Interviewer: How does an antibody grip a site where exposed leucines lie beside acidic and polar side chains? The target is a globin from Sphingomonadales, and the binder is an antibody Fv.

Target: MKTTENALAAILEESLYAVSANDEDITPRFFERFFALHPGQRANFFHPNITCGAMVNEILQSLLGLATQESWVPTSIQSLVIAHRSYGDIPLALYDEALDLLVETLALAAGERWTTQYDAAWRTQCAELKIMIARAH

Starting design: VH: EVQLVESGGGLVQPGGSLRLSCAASGFNLLIKELHWVRQAPGKGLEWVASIFGVLLKTSYADSVKGRFTISADTSKNTAYLQMNSLRAEDTAVYYCARVRKKSLDYWGQGTLVTVSS VL: DIQMTQSPSSLSASVGDRVTITCRASQSISDDLAWYQQKPGKAPKLLIYSASSLESGVPSRFSGSRSGTDFTLTISSLQPEDFATYYCQQFYSFVATFGQGTKVEIK

This is the structural model for those sequences.
Amino acid sequence: MKTTENALAAILEESLYAVSANDEDITPRFFERFFALHPGQRANFFHPNITCGAMVNEILQSLLGLATQESWVPTSIQSLVIAHRSYGDIPLALYDEALDLLVETLALAAGERWTTQYDAAWRTQCAELKIMIARAH
Amino acid sequence: EVQLVESGGGLVQPGGSLRLSCAASGFNLLIKELHWVRQAPGKGLEWVASIFGVLLKTSYADSVKGRFTISADTSKNTAYLQMNSLRAEDTAVYYCARVRKKSLDYWGQGTLVTVSS
Amino acid sequence: DIQMTQSPSSLSASVGDRVTITCRASQSISDDLAWYQQKPGKAPKLLIYSASSLESGVPSRFSGSRSGTDFTLTISSLQPEDFATYYCQQFYSFVATFGQGTKVEIK
């Protein structure tokens, strides 16, 4: 009865409950690793606790919105890419790396609760978002 | 240190509205479930509403459905309870609490809502 | 909705007594039950989660058990600071209902 996108959204939701069962906060873990890989990007985060939380939330909301085919997502991504041009032409590879790093961070936070089904679902959704970002870039 | 701080309570006439806030600190509300629980004077605990932050999934007790709206602004690490069409029986101390392991492991201090003419 | 019937509604006991409080669920809820303590003018405090798991920092005189749909909170040796109202809550359904509470009075 459900479409492939509806089944994907359900798997993504289930995985987020698995992450939430631990006490681990994913935002600081994500940015610790992100800044270790890209130390020059620290300058773009004047208020890191606020800006970092907003970025992680925006990425997660976009991925979930794509899975449920929300009409606002394409416009939101176009606005995101335009806004980030003020930081000096962020390369496309940096967006891809951030998305891959987010999925890795969710997997580490969930630990043994993370399944291959969860991983495949997130990678599928990230691939769609990467294409959308590339088209807006 | 984990903390939850409720605010926005007060005196309101029947039919009025209030918005309660629950500010979280010491943890990120992004991937956490948060509940509102109320307690009328001299009475027991009553579950009111819940939200899972990033998913924006909500649930409500029948007694408040259609009148109350729970929401969250994860960028401000804060949850809200918008209470409309208030009635005398909504008079209570309102607590917010964090879910962990299918239990409410941290509670705020509560905020008093009084609905009276 | 899942109904939680808590008994007794109140009890009086002496320091050192063994106290038991029960909650009955209207249907199976697995081990998805928590116990809370509330002192006057204070927010509730978690004691037991998953029916029998003791929360960190809670004294070992508190314990929880399950038999079918019947759940029991036990205080093995009542202390003066245990004078409070106790609530159970089921977390099996999205509507996480409470029992009506048990007031424990000294004497």

Designer: It has to cover the greasy surface while giving polar groups either partners or water. All structures and outcomes here are computed predictions, not measurements. Numbering runs sequentially along each chain, following no antibody scheme. Each trial is built on and compared with the best design so far, called the reference.

Interviewer: How would you characterise heavy-chain Phe52 to Ile?

Designer: Predicted binding is impaired. In CDR-H2, Phe52 rests against target Leu16, Tyr17 and Ser20. Ile is also hydrophobic but probably cannot cover that helix face as a flat ring does. The variant has no reliable placement.

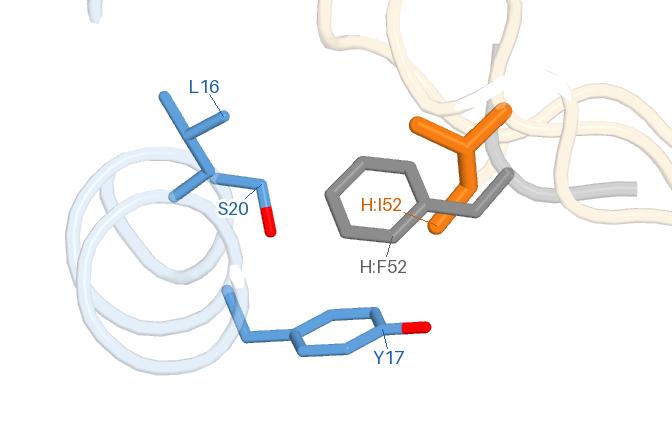
Heavy-chain Phe52 to Ile, with the old side chain gray, the new one orange, and target Leu16, Tyr17 and Ser20 blue. In every panel, a dashed line is a polar contact in that particular model; the description keeps to bonds found in a majority of the models.

Interviewer: What verdict would you give heavy-chain Phe52 to Asn?

Designer: Unfavourable; expected binding goes down. Its placement is also uncertain, but a small polar amide seems a poor cover for target Leu16 and Tyr17. Phe52 stays.

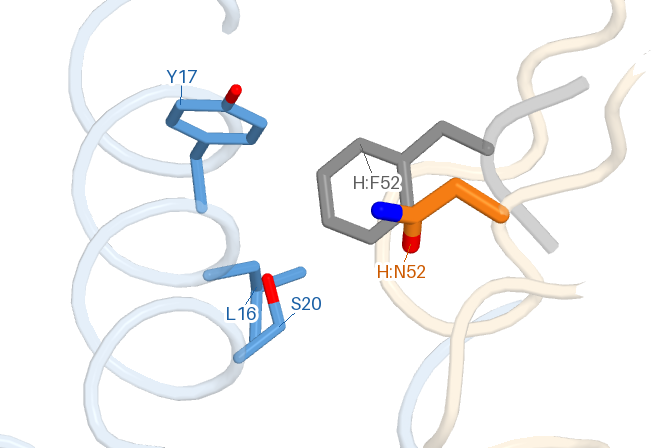
Heavy-chain Phe52 to Asn, with target Leu16, Tyr17 and Ser20.

Interviewer: Sort heavy-chain Ile31 to Tyr, Leu55 to Lys and Arg100 to Ser, taken together: stronger, weaker or no change?

Designer: A weaker predicted binder. In the reference, Ile31 touches target Ser20, Ile26 and Leu60, Leu55 meets target Glu13, Tyr17 and Leu64, and Arg100 forms a salt bridge with target Asp23. Both packing and charge pairing may suffer, but the new contacts are uncertain and no single change can be blamed.

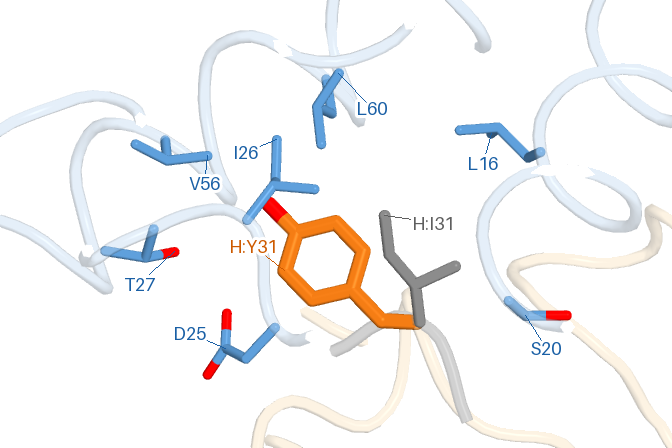
Heavy-chain Ile31 to Tyr, with target residues including Ser20, Ile26 and Leu60.

Interviewer: Does combining heavy-chain Ile31 to Trp, Phe52 to Leu and Arg100 to Lys give tighter binding than the reference?

Designer: No, it is modelled as less tight, with no dependable arrangement. Hydrophobicity and charge are broadly preserved, so shape may matter, though the three effects cannot be separated.

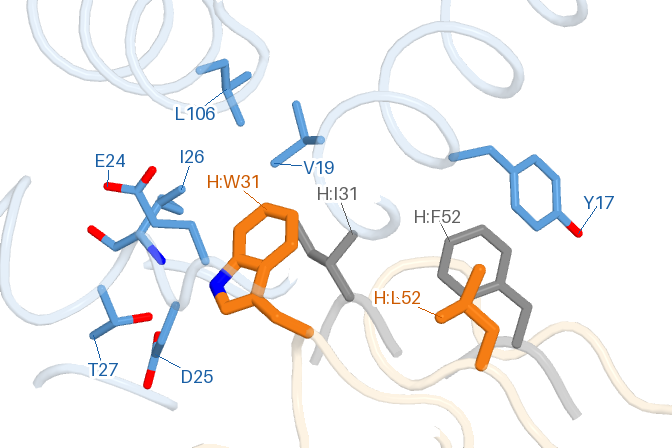
Heavy-chain Ile31 to Trp and Phe52 to Leu, with target residues including Tyr17, Val19 and Ile26.

Interviewer: Does heavy-chain Leu56 to Gln compromise recognition?

Designer: No, predicted recognition improves, and this becomes the reference. Leu56 in CDR-H2 has no consistent target contact, while Gln just grazes target Gln61. Elsewhere, heavy-chain Arg98 gains a salt bridge with target Asp23, although heavy-chain Asp105 also nears that acid and heavy-chain Leu30 leaves target Leu60. An amide may suit this rim position, but its own contact explains little.

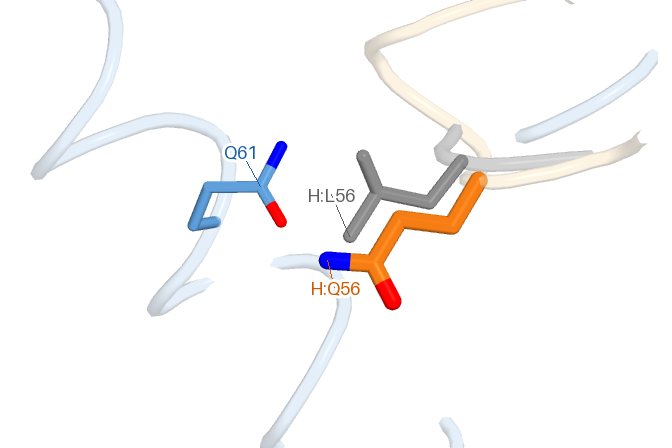
Heavy-chain Leu56 to Gln, with target Gln61.

Interviewer: Is it correct that heavy-chain Leu30 to Ala, Val99 to Tyr and Arg100 to Tyr together outperform the reference?

Designer: No, the variant is predicted to underperform. Ala30 still meets target Asn57, while Tyr99 loses valine's faint touch on target Ser20. Tyr100 lies against target Asn22 and Asp23 and hydrogen bonds to the latter's backbone, but cannot replace arginine's salt bridge. Heavy-chain Val54 also loses its backbone hydrogen bond to target Gln61. These losses may outweigh the new contacts.

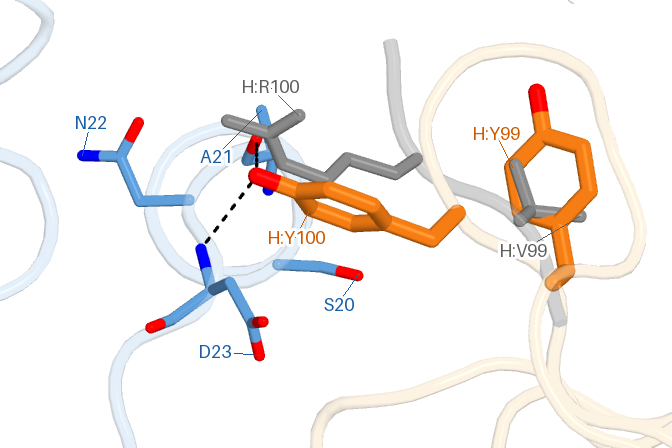
Heavy-chain Arg100 to Tyr and Val99 to Tyr, with target Ser20, Ala21, Asn22 and Asp23.

Interviewer: What is the binding outcome of heavy-chain Asn28 to Glu?

Designer: Improved in the prediction, and it is carried forward. In CDR-H1, Asn28 hydrogen bonds to target Thr27. Glu keeps that bond, adds bonds to the backbone of target Ile26 and Thr27, and reaches target Asp25 through its own backbone. Carboxylates are good partners for backbone NH groups at the start of a helix, which plausibly offsets the like charge of Asp25.

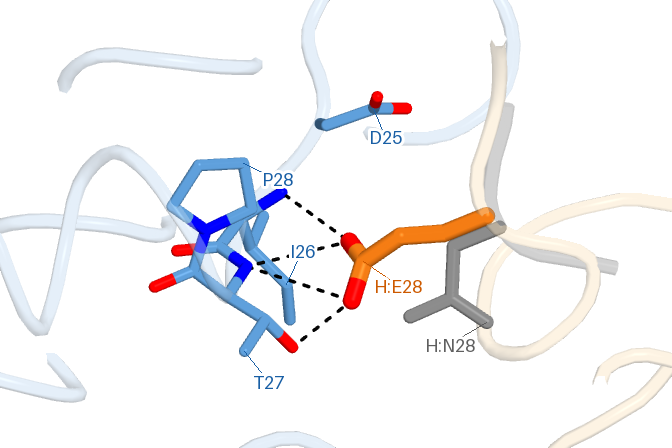
Heavy-chain Asn28 to Glu, with target Asp25, Ile26, Thr27 and Pro28.

Interviewer: Your verdict on light-chain Ser53 to Thr?

Designer: Neutral; computed binding is about flat. Neither residue at this CDR-L2 position keeps contact with the target, so the extra methyl probably has little to act on. Ser stays.

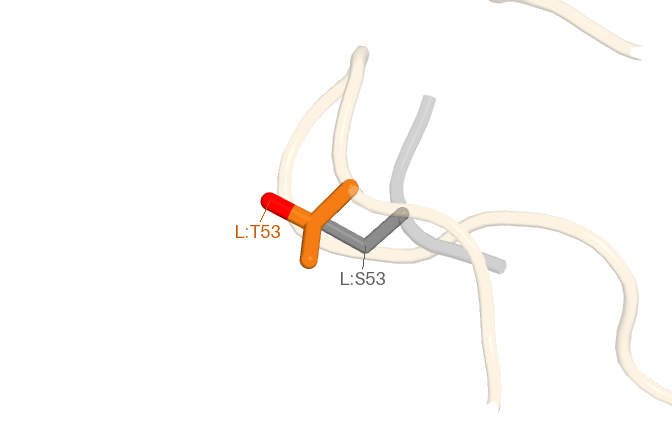
Light-chain Ser53 to Thr, with no target residue close enough to draw.

Interviewer: Stronger, weaker or unchanged: heavy-chain Leu30 to Val, Val54 to Ser and Leu55 to Tyr?

Designer: Predicted to be far weaker. In the reference, Leu30 meets target Asn57 and Leu60, Val54 covers target Leu60 and Leu64, and Leu55 touches target Glu13, Leu16, Tyr17 and Leu64. Shortening one, making another polar and enlarging the third probably disrupts this hydrophobic fit, though the variant cannot be placed reliably.

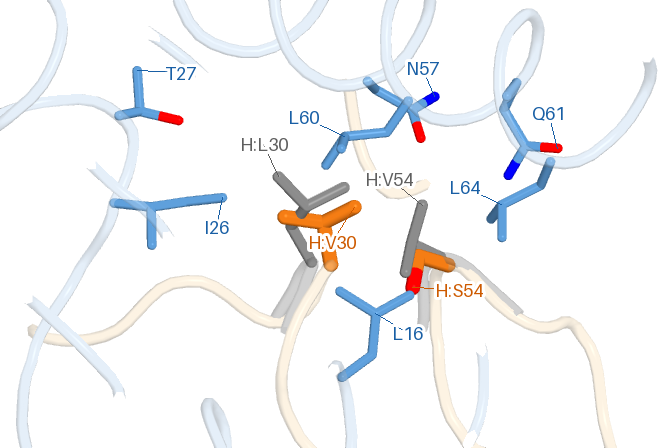
Heavy-chain Leu30 to Val and Val54 to Ser, laid onto the reference pose, with target residues including Asn57, Leu60 and Leu64.

Interviewer: With only heavy-chain Leu55 to Phe, does it bind more tightly?

Designer: No, far less tightly in the prediction. Phe remains hydrophobic, so the likely difficulty is fitting a rigid ring among target Leu16, Tyr17 and Leu64. Without a trustworthy structure, that is an inference.

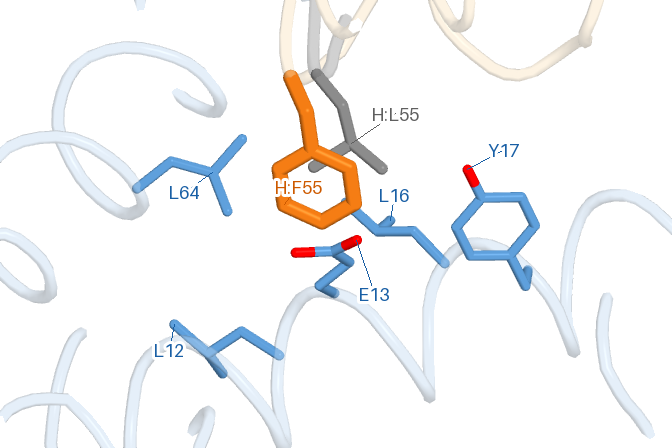
Heavy-chain Leu55 to Phe, laid onto the reference pose, with target residues including Leu16, Tyr17 and Leu64.

Interviewer: Do heavy-chain Val99 to Asp and Lys101 to Leu, with light-chain Phe94 to Asp, compromise recognition?

Designer: No, modelled recognition improves, and all three enter the reference. In CDR-H3, Leu101 settles against target Ala21, which Lys only brushes. Neither Asp holds a target contact, and Phe94's faint touch on target Tyr17 disappears. The backbone of heavy-chain Ile31 also gains a hydrogen bond to target Ser20. Leucine plausibly suits alanine's methyl, but the credit belongs to the combination.

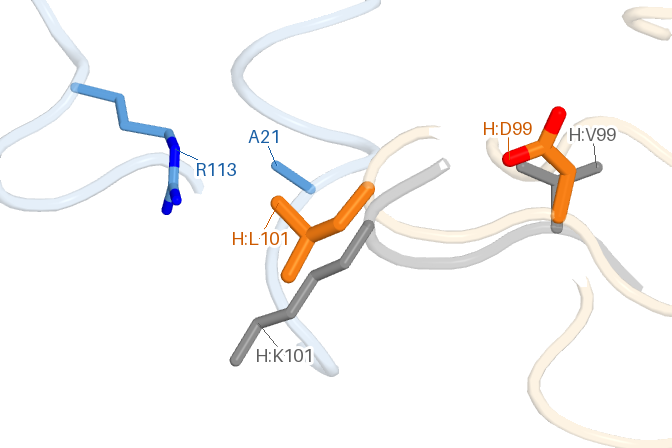
Heavy-chain Lys101 to Leu and Val99 to Asp, with target Ala21 and Arg113.

Interviewer: Is it fair to say heavy-chain Glu28 to Asp, Val54 to Leu and Leu101 to Val together outperform the reference?

Designer: No, predicted binding falls far below it. The binder shifts: Asp28 leaves the region around target Thr27 for target Tyr17, near the like charge of target Glu13. Leu54 keeps target Leu16 but loses target Leu60 and Gln61, and Val101 moves from target Ala21 to target Glu58 and Gln61. Chemically conservative changes can apparently upset the geometry when combined.

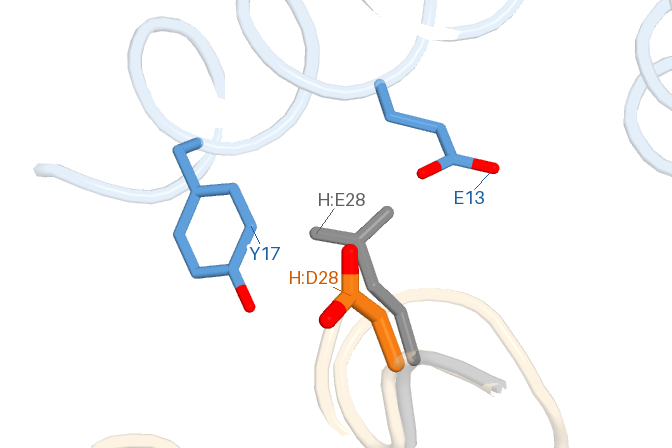
Heavy-chain Glu28 to Asp, with the old binder laid onto the new pose, beside target Glu13 and Tyr17.

Interviewer: How would you characterise heavy-chain Ile31 to Phe?

Designer: Predicted binding improves, making this the reference. Phe in CDR-H1 keeps contact with target Ile26 and reaches target Leu60, although the backbone bond to target Ser20 goes. The ring seems to span the two hydrophobic residues. Tyr and Trp appear here only alongside other changes, so their own effects are unknown.

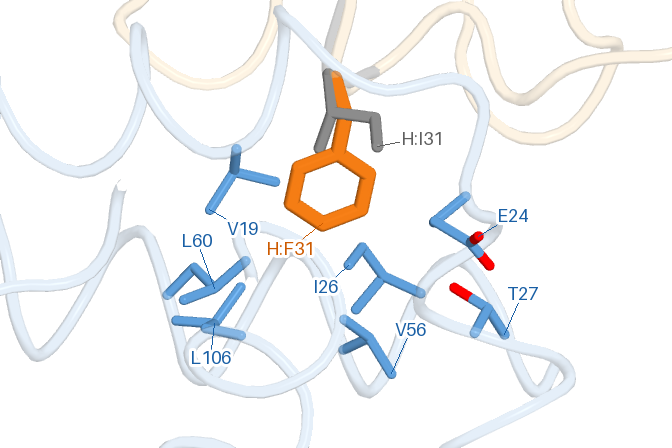
Heavy-chain Ile31 to Phe, with target residues including Val19, Ile26 and Leu60.

Interviewer: What verdict does heavy-chain Leu55 to Ile get?

Designer: Neutral; expected binding is roughly level, so Leu stays. Ile retains target Glu13, Leu16 and Tyr17 but misses target Leu64. Heavy-chain Gln56 gains a hydrogen bond to target Gln61, while heavy-chain Lys57 loses its salt bridge with target Glu13, perhaps an even trade.

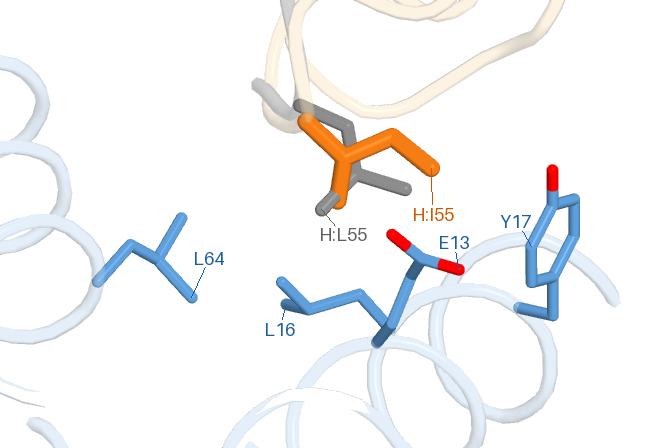
Heavy-chain Leu55 to Ile, with target Glu13, Leu16, Tyr17 and Leu64.

Interviewer: Which design is best overall?

Designer: The one carrying heavy-chain Glu28, Phe31, Gln56, Asp99 and Leu101 with light-chain Asp94. It is predicted to bind far better than the start, with a confidently modelled interface.

Final design: VH: EVQLVESGGGLVQPGGSLRLSCAASGFELLFKELHWVRQAPGKGLEWVASIFGVLQKTSYADSVKGRFTISADTSKNTAYLQMNSLRAEDTAVYYCARDRLKSLDYWGQGTLVTVSS VL: DIQMTQSPSSLSASVGDRVTITCRASQSISDDLAWYQQKPGKAPKLLIYSASSLESGVPSRFSGSRSGTDFTLTISSLQPEDFATYYCQQFYSDVATFGQGTKVEIK

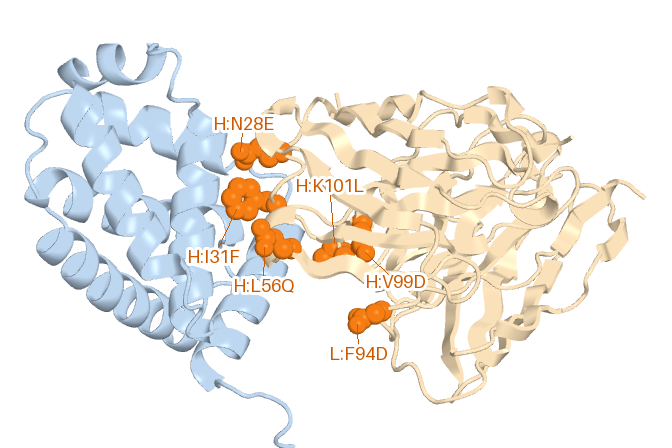
The final complex, with the target pale blue, the binder pale orange and side chains that differ from the start as orange spheres.

Interviewer: What does this target want from a binder?

Designer: The predictions favor a heavy-chain interface with a closely fitted hydrophobic centre: aromatic rings at 31, against target Ile26 and Leu60, and at 52, against target Leu16 and Tyr17, with aliphatic Val54 and Leu or Ile at 55 alongside. Around it, they favor heavy-chain Glu28 bonding to the backbone of target Ile26 and Thr27, heavy-chain Lys57 and Arg98 facing target Glu13 and Asp23, and polar heavy-chain Gln56 at the rim. Heavy-chain Arg100 and Leu101 cover target Ala21, though neither is tested alone. They argue against replacing the ring at heavy-chain 52 with a smaller side chain, putting a ring at 55, or assuming that similar chemistry guarantees a similar fit.